# Nanobody design against a Flavobacteriaceae toxin

The site on this Flavobacteriaceae bacterium toxin mixes oily and charged chemistry. Its helices and neighbouring strand place leucines and aromatic rings among lysines and glutamates, so a binder has to cover nonpolar surface without stranding polar groups away from water.

The target sequence, possibly one domain of the toxin: MKLKLSQKTLYDLEAIYSYGEDKFGSKQSYEYLKSINEHFKIILENPNIGRNRNEIKIGLHSFPHRSHIIFYRVFKENNRIVSVLHGSRDYVNFLKK

The starting binder, a 119-residue nanobody: QVQLQESGGGLVQAGGSLRLSCAASGITYFFNEMAWYRQTPGKQRERIAIIDFIFQIEYVDSVKGRFTISRDDAKNTMYLQMNSLIPEDTAVYYCNLTEIRGGRETDFWGRGTQVTVSS

A model of the two together, with the target as the first chain:
Amino acid sequence: MKLKLSQKTLYDLEAIYSYGEDKFGSKQSYEYLKSINEHFKIILENPNIGRNRNEIKIGLHSFPHRSHIIFYRVFKENNRIVSVLHGSRDYVNFLKK
Amino acid sequence: QVQLQESGGGLVQAGGSLRLSCAASGITYFFNEMAWYRQTPGKQRERIAIIDFIFQIEYVDSVKGRFTISRDDAKNTMYLQMNSLIPEDTAVYYCNLTEIRGGRETDFWGRGTQVTVSS
Repeated sequence: MKLKLSQKTLYDLEAIYSYGEDKFGSKQSYEYLKSINEHFKIILENPNIGRNRNEIKIGLHSFPHRSHIIFYRVFKENNRIVSVLHGSRDYVNFLKK
Repeated sequence: QVQLQESGGGLVQAGGSLRLSCAASGITYFFNEMAWYRQTPGKQRERIAIIDFIFQIEYVDSVKGRFTISRDDAKNTMYLQMNSLIPEDTAVYYCNLTEIRGGRETDFWGRGTQVTVSS
């Protein structure tokens, strides 16, 4: 079983890291990203742990992590992280596109 | 600064196994890759296994199925389980970490550990 990160997710993670680095320093930003990454592992092991979000897009799931939400889809041979968005954003409209 | 320390090398008979460890300290950048390289005298170092920050793995063909790389970020340690060793695996094994910042790569290296496989 493999975990795949979308290009959007890689961009999201880099933005989260850069923001945290600027505001809190490299060490704290590193630890936050590491904690997000641990939840990717949990999702890989337990794909149904997240909330079903079919109201946004068929097959989409979400899993909260502190101030962010991890969005992902489950496929037969892999899980795909679609995005990692701040919980204060209008993610419903953003993700429907 | 990133510092890497290998351990677990030594002398082993053909068909045997070794487990190498690489303890890392000073890591502050999330987007990095860790790898094992090896070098025999008179040859260039070759990368034999790589594991990225989301634990995705690649091996060169010569070690596929015999070697297993893993990474424990809670301990900041990377491992190389080497099974079914052959004399051609004799080399100095190096731990490597590469930080990828905005497309630029910065490499950090350990001092290496000798693995010797006798027939």

Numbering is sequential along each chain, not by an antibody scheme. All structures and outcomes here are computed, and none has been measured. Each round makes one mutation in the incumbent, the best design so far, and is judged against it. The starting nanobody has no reliably predicted placement on the toxin.

Round 1. Tyr29Arg, in CDR1, leaves predicted binding about the same. Exchanging an aromatic ring for a flexible positive side chain still gives no dependable pose, so there are no contacts to interpret and the starting design stays.

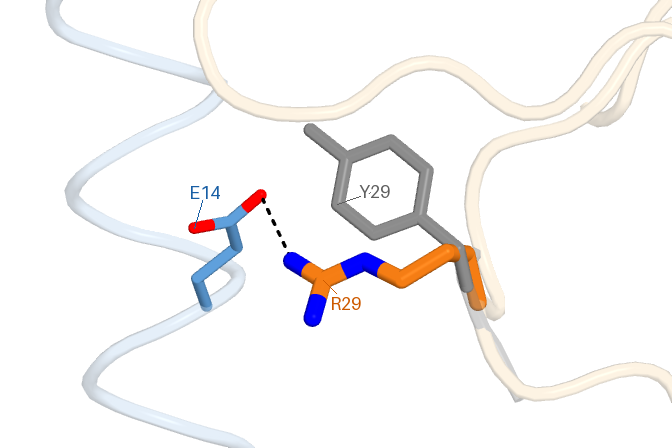
Tyr29Arg and target Glu14, with the old binder laid onto the new pose; close-ups show the old side chain gray, the new one orange and target residues blue. Each close-up shows one of several predicted models, with close polar atoms joined by dashes; the discussion ignores those that don't recur across predictions.

Round 2. Phe31Leu, also in CDR1, makes no real difference to the calculation. The side chain becomes smaller while staying nonpolar, and the binder's placement remains uncertain. The mutation is not kept.

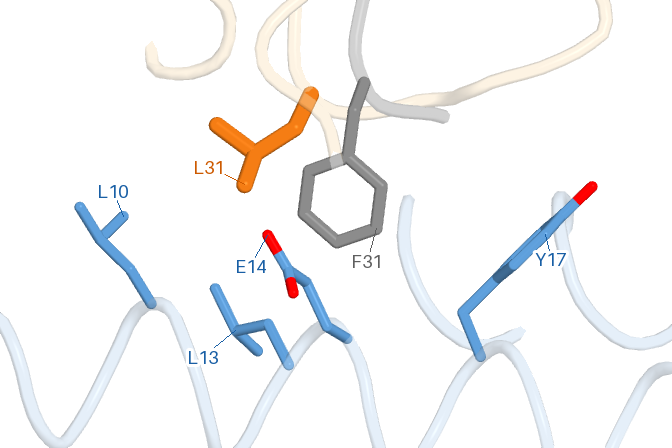
Phe31Leu with target Leu10, Leu13, Glu14 and Tyr17.

Round 3. Ile27Tyr, in CDR1, is predicted to improve binding. The nanobody now has a credible pose, although the new tyrosine only grazes target Tyr17. So light a contact hardly explains the gain, and an effect on the loop's shape is one possibility. This design becomes the incumbent.

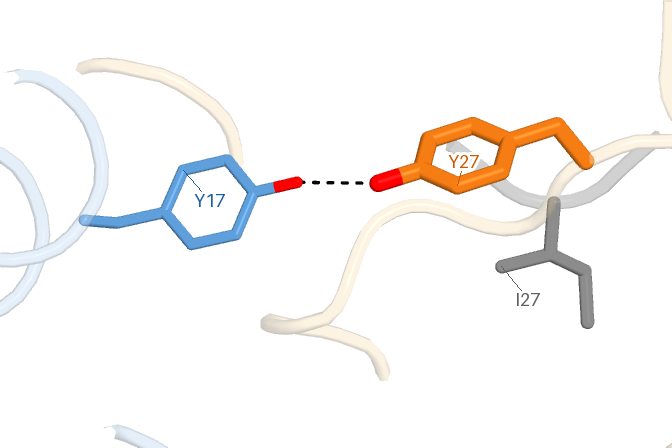
Ile27Tyr and target Tyr17, with the old binder laid onto the new pose.

Round 4. With Glu58Phe, in CDR2, the modelled interface deteriorates. The glutamate forms a salt bridge with Lys2 on the target's strand, and with phenylalanine the pose becomes unreliable. A neutral ring cannot answer the lysine's charge, which is the likely cost. Glu58 stays.

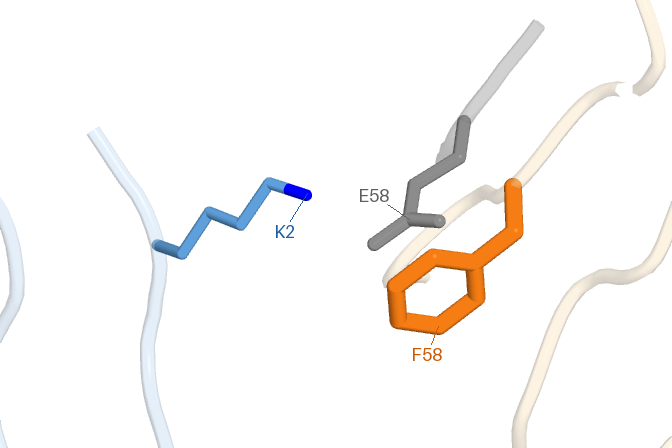
Glu58Phe with target Lys2.

Round 5. Phe53Leu, in CDR2, performs about as well as the incumbent in silico. Phenylalanine rests against target Leu5 and Leu10 and makes a backbone hydrogen bond to Asn37, whereas leucine keeps only the Leu10 contact. Target Asn37 also loses its packing with binder Phe30 and picks up Phe55, while binder Asp73 gains a hydrogen bond to target Tyr30. These exchanges may cancel, and the incumbent stands.

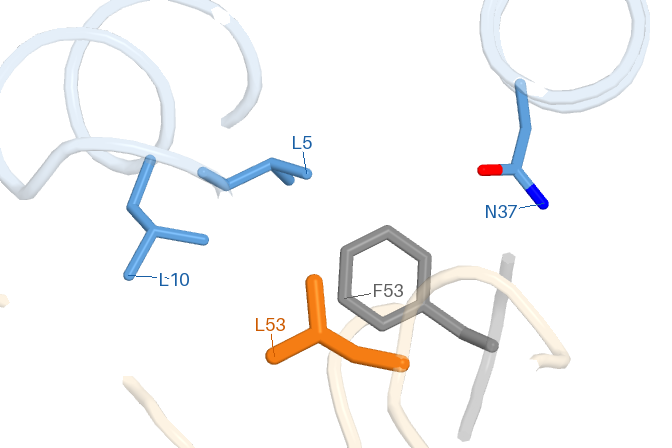
Phe53Leu with target Leu5, Leu10 and Asn37.

Round 6. Glu58Asp leaves computed binding essentially level. Aspartate is one carbon shorter and only brushes target Lys2, without the salt bridge. Set beside the phenylalanine result, this suggests that a negative charge near the lysine matters more than the exact pairing. Glutamate is retained.

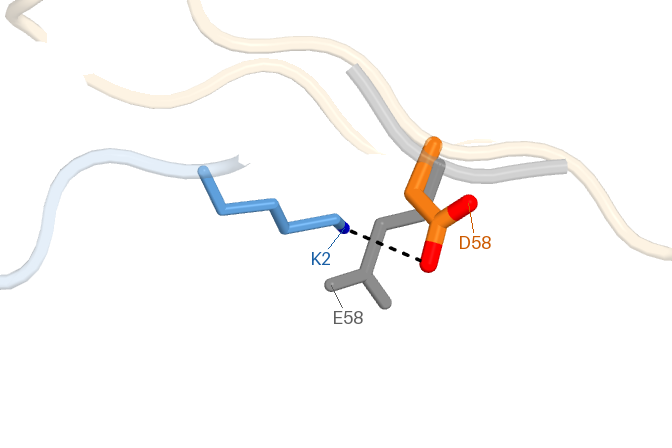
Glu58Asp with target Lys2.

Round 7. Phe30Lys, in CDR1, is disfavored by the calculation. The binder's ring lies along a target helix, against Tyr30, Leu33, Lys34 and Asn37, and the lysine variant has no trustworthy pose. Lysine probably covers that broad patch poorly, and it would bring a like charge near target Lys34. Phe30 stays.

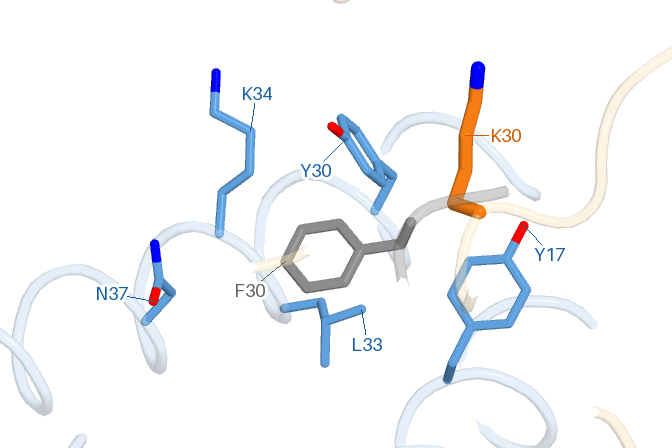
Phe30Lys with target Tyr17, Tyr30, Leu33, Lys34 and Asn37.

Round 8. Tyr29Phe has no clear effect on predicted binding. Removing the hydroxyl ends a hydrogen bond to target Glu14, leaving only a faint contact, and binder Phe53 comes away from target Leu10. That hydrogen bond appears dispensable in this pose, perhaps because water serves the glutamate equally well. The incumbent keeps Tyr29.

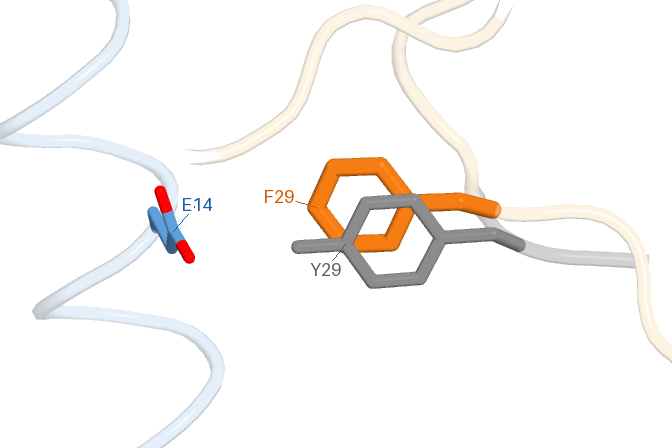
Tyr29Phe with target Glu14.

Round 9. Glu58Trp underperforms in silico. The salt bridge to target Lys2 gives way to an uncertain pose, as it does with phenylalanine. A larger ring seems no better a substitute for the acid, and the mutation is dropped.

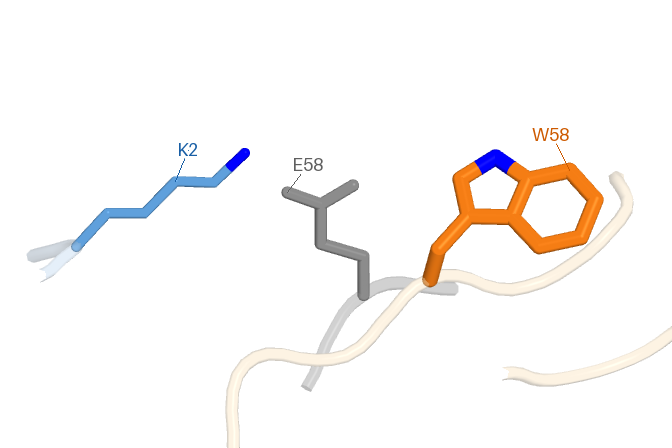
Glu58Trp with target Lys2.

Round 10. Computed binding goes down with Ile100Tyr, in CDR3. Isoleucine has only a marginal contact with target Glu14, yet the tyrosine variant cannot be placed with confidence. That contact does not account for the loss, though the longer ring may disturb the loop. Ile100 remains.

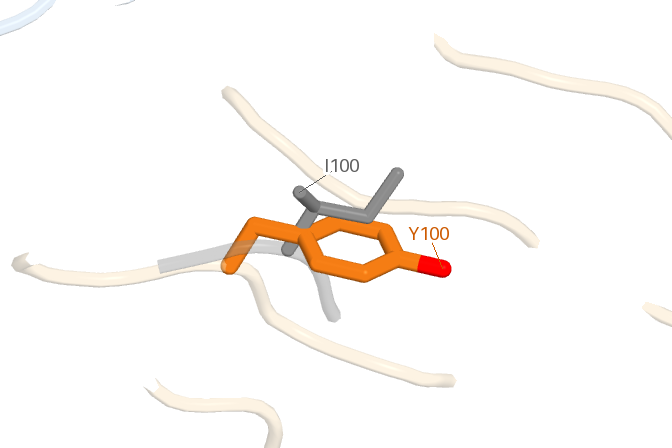
Ile100Tyr, with no target residue close enough to be drawn.

Round 11. Phe53Ser is strongly favored by the calculation. Serine gives up the packing on target Leu5 and Leu10, keeps the backbone hydrogen bond to Asn37 and adds another through its hydroxyl. The pose shifts as well. Binder Tyr29 now packs against target Glu14 and Leu33, and hydrogen-bonds to the backbone of Glu14 instead of its side chain. Target Glu14 meanwhile loses its packing with binder Phe31 and a hydrogen bond from the Gly102 backbone. Since leucine at position 53 brings no gain, a much smaller or more polar residue may be what lets the nanobody reseat. Ser53 joins Tyr27 in the new incumbent.

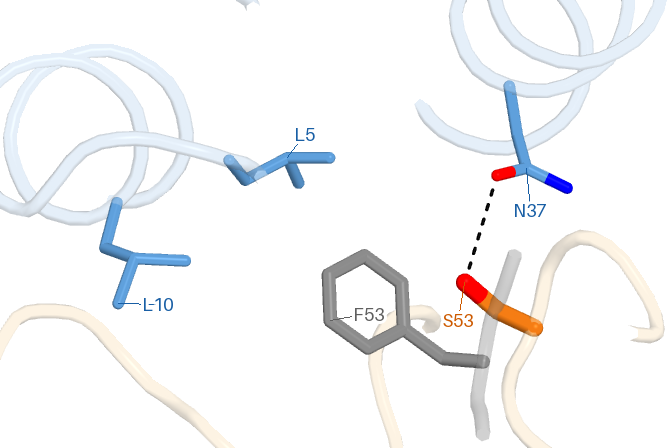
Phe53Ser with target Leu5, Leu10 and Asn37.

Round 12. Gln56Trp, in CDR2, is predicted to impair binding severely. Glutamine hydrogen-bonds to the backbone of target Leu3 while lying against Leu3 and Leu44, and with tryptophan no dependable pose survives. The slim amide suits a strand edge where polar backbone adjoins oily side chains, and a bulky indole probably cannot do both jobs. Gln56 is kept.

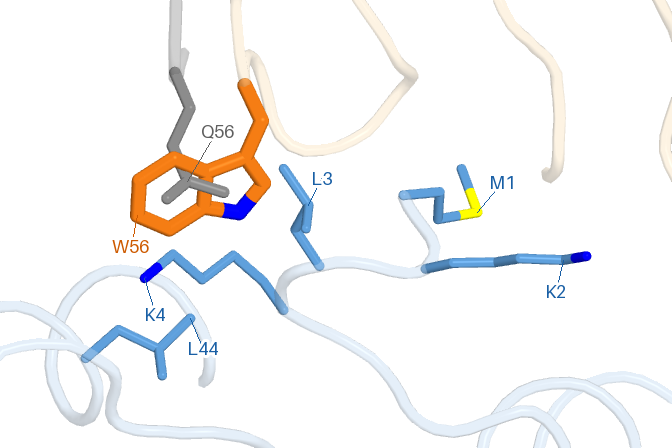
Gln56Trp with target Met1, Lys2, Leu3, Lys4 and Leu44.

Round 13. The modelled interface deteriorates sharply with Phe30Asp. The ring's packing on target Tyr30, Leu33, Lys34 and Asn37 is gone, along with any reliable placement. Both charges are now disfavored here, even the one that could complement target Lys34, so lost nonpolar coverage is the likelier common cause. Phenylalanine stays.

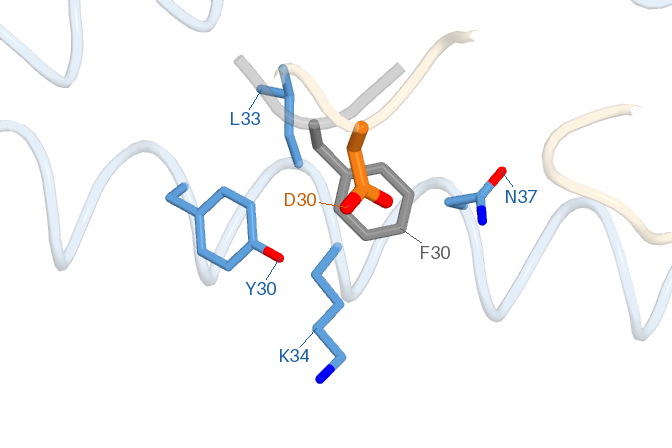
Phe30Asp with target Tyr30, Leu33, Lys34 and Asn37.

Round 14. Gly102Ile, in CDR3, lowers computed binding. Glycine just skims target Leu10, Tyr11 and Glu14, while isoleucine packs on the first two and makes a backbone hydrogen bond to the third. However, target Glu14 loses its salt bridge with binder Arg101 and its backbone hydrogen bond with Tyr29, and binder Phe30 lifts off target Leu33. The added bulk appears to buy local contact at the expense of the wider fit, and Gly102 stays.

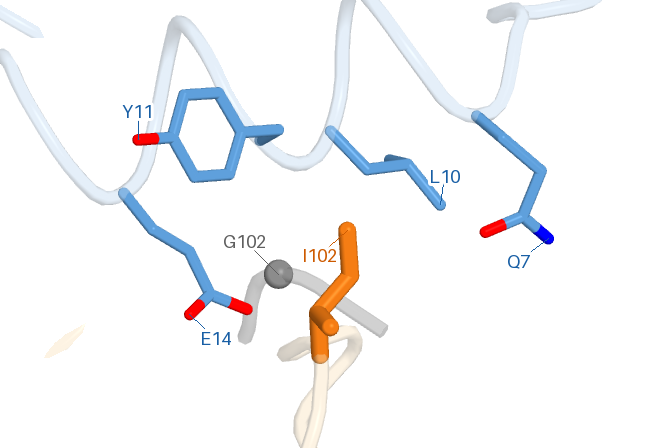
Gly102Ile with target Gln7, Leu10, Tyr11 and Glu14.

Round 15. Gly102Tyr underperforms by a wide margin in silico. The ring settles on target Tyr11 and Glu14, but binder Arg101 no longer lies against target Tyr17. That loss alone hardly explains so large a drop. Both replacements for glycine disturb the neighbouring arginine, suggesting that the loop needs glycine's small size or backbone freedom. The incumbent is unchanged.

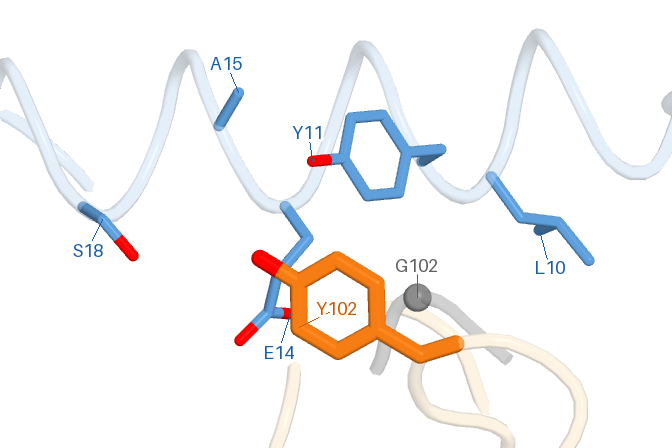
Gly102Tyr with target Leu10, Tyr11, Glu14, Ala15 and Ser18.

Round 16. Glu58Trp, now made in the Ser53 design, is heavily disfavored by the calculation. The incumbent's salt bridge to target Lys2 has survived the shift in pose, and tryptophan again leaves the placement in doubt. The preference for an acid seems to hold in both backgrounds, so Glu58 remains.

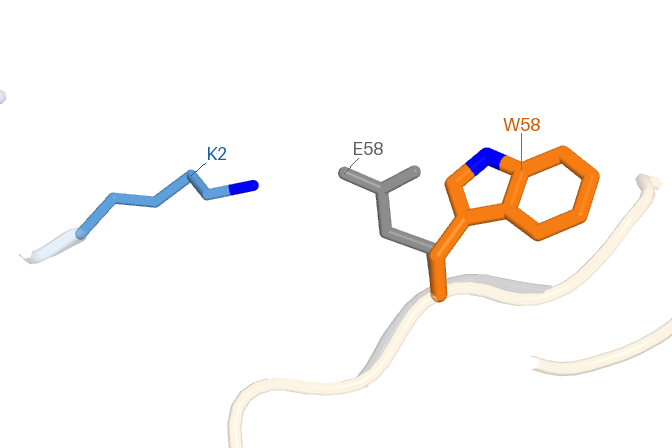
Glu58Trp and target Lys2, with the variant laid onto the earlier design's pose.

Round 17. Computed binding goes up with Phe55Gly, in CDR2. Phenylalanine makes only glancing contact with target Lys41, and glycine has no persistent contact with the toxin. Binder Ser53 also loses its side-chain hydrogen bond to target Asn37, so that bond is apparently not essential. The contacts do not explain the gain, but glycine may ease the CDR2 turn while removing a little-used ring. The mutation is carried forward.

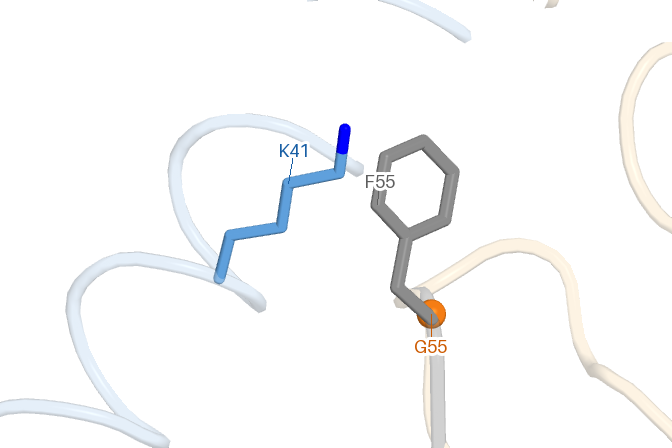
Phe55Gly with target Lys41.

The best design is Ile27Tyr/Phe53Ser/Phe55Gly. It has a confidently modelled interface and far outperforms the starting nanobody in silico.

Its sequence: QVQLQESGGGLVQAGGSLRLSCAASGYTYFFNEMAWYRQTPGKQRERIAIIDSIGQIEYVDSVKGRFTISRDDAKNTMYLQMNSLIPEDTAVYYCNLTEIRGGRETDFWGRGTQVTVSS

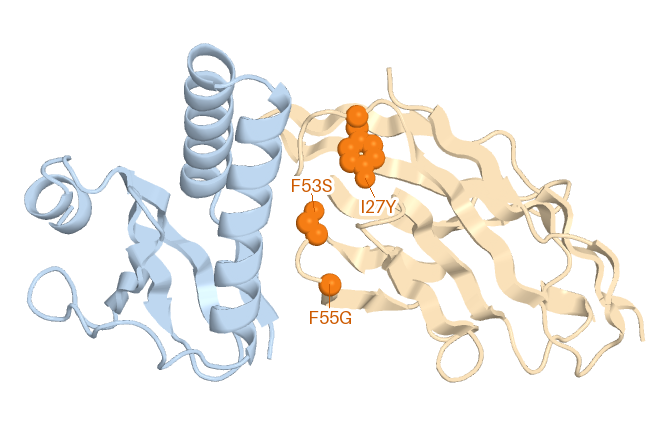
The whole final complex, with the target pale blue, the binder pale orange and the side chains that differ from the start as orange spheres.

For this target, the predictions favor an aromatic CDR1 spread over the helices. Binder Phe30 covers target Tyr30, Leu33, Lys34 and Asn37, and Phe31 covers Leu13, Leu33, Asn37 and Phe40. Binder Tyr29 rests on target Glu14, Tyr17 and Leu33 and hydrogen-bonds to the Glu14 backbone. Binder Tyr27 now packs on target Tyr30, and the backbone of binder Thr28 hydrogen-bonds to target Tyr17.

In CDR2, the calculations favor small residues, Ser53 and Gly55, on either side of Ile54. The serine's backbone holds target Asn37, while the isoleucine, itself never varied, lies against target Leu3, Phe40, Lys41 and Leu44. A slim amide at binder position 56 suits the target's Leu3 backbone, and an acid at 58 suits its Lys2. In CDR3, Ile100 meets target Leu10, and Arg101 pairs with target Glu14 and packs on Tyr17, with glycine preferred at 102.

The predictions argue against a charge at binder position 30, an aromatic ring at 58, tryptophan at 56, tyrosine at 100 and bulk at 102. Added contact at one residue is worth judging by what happens to the rest of the modelled interface.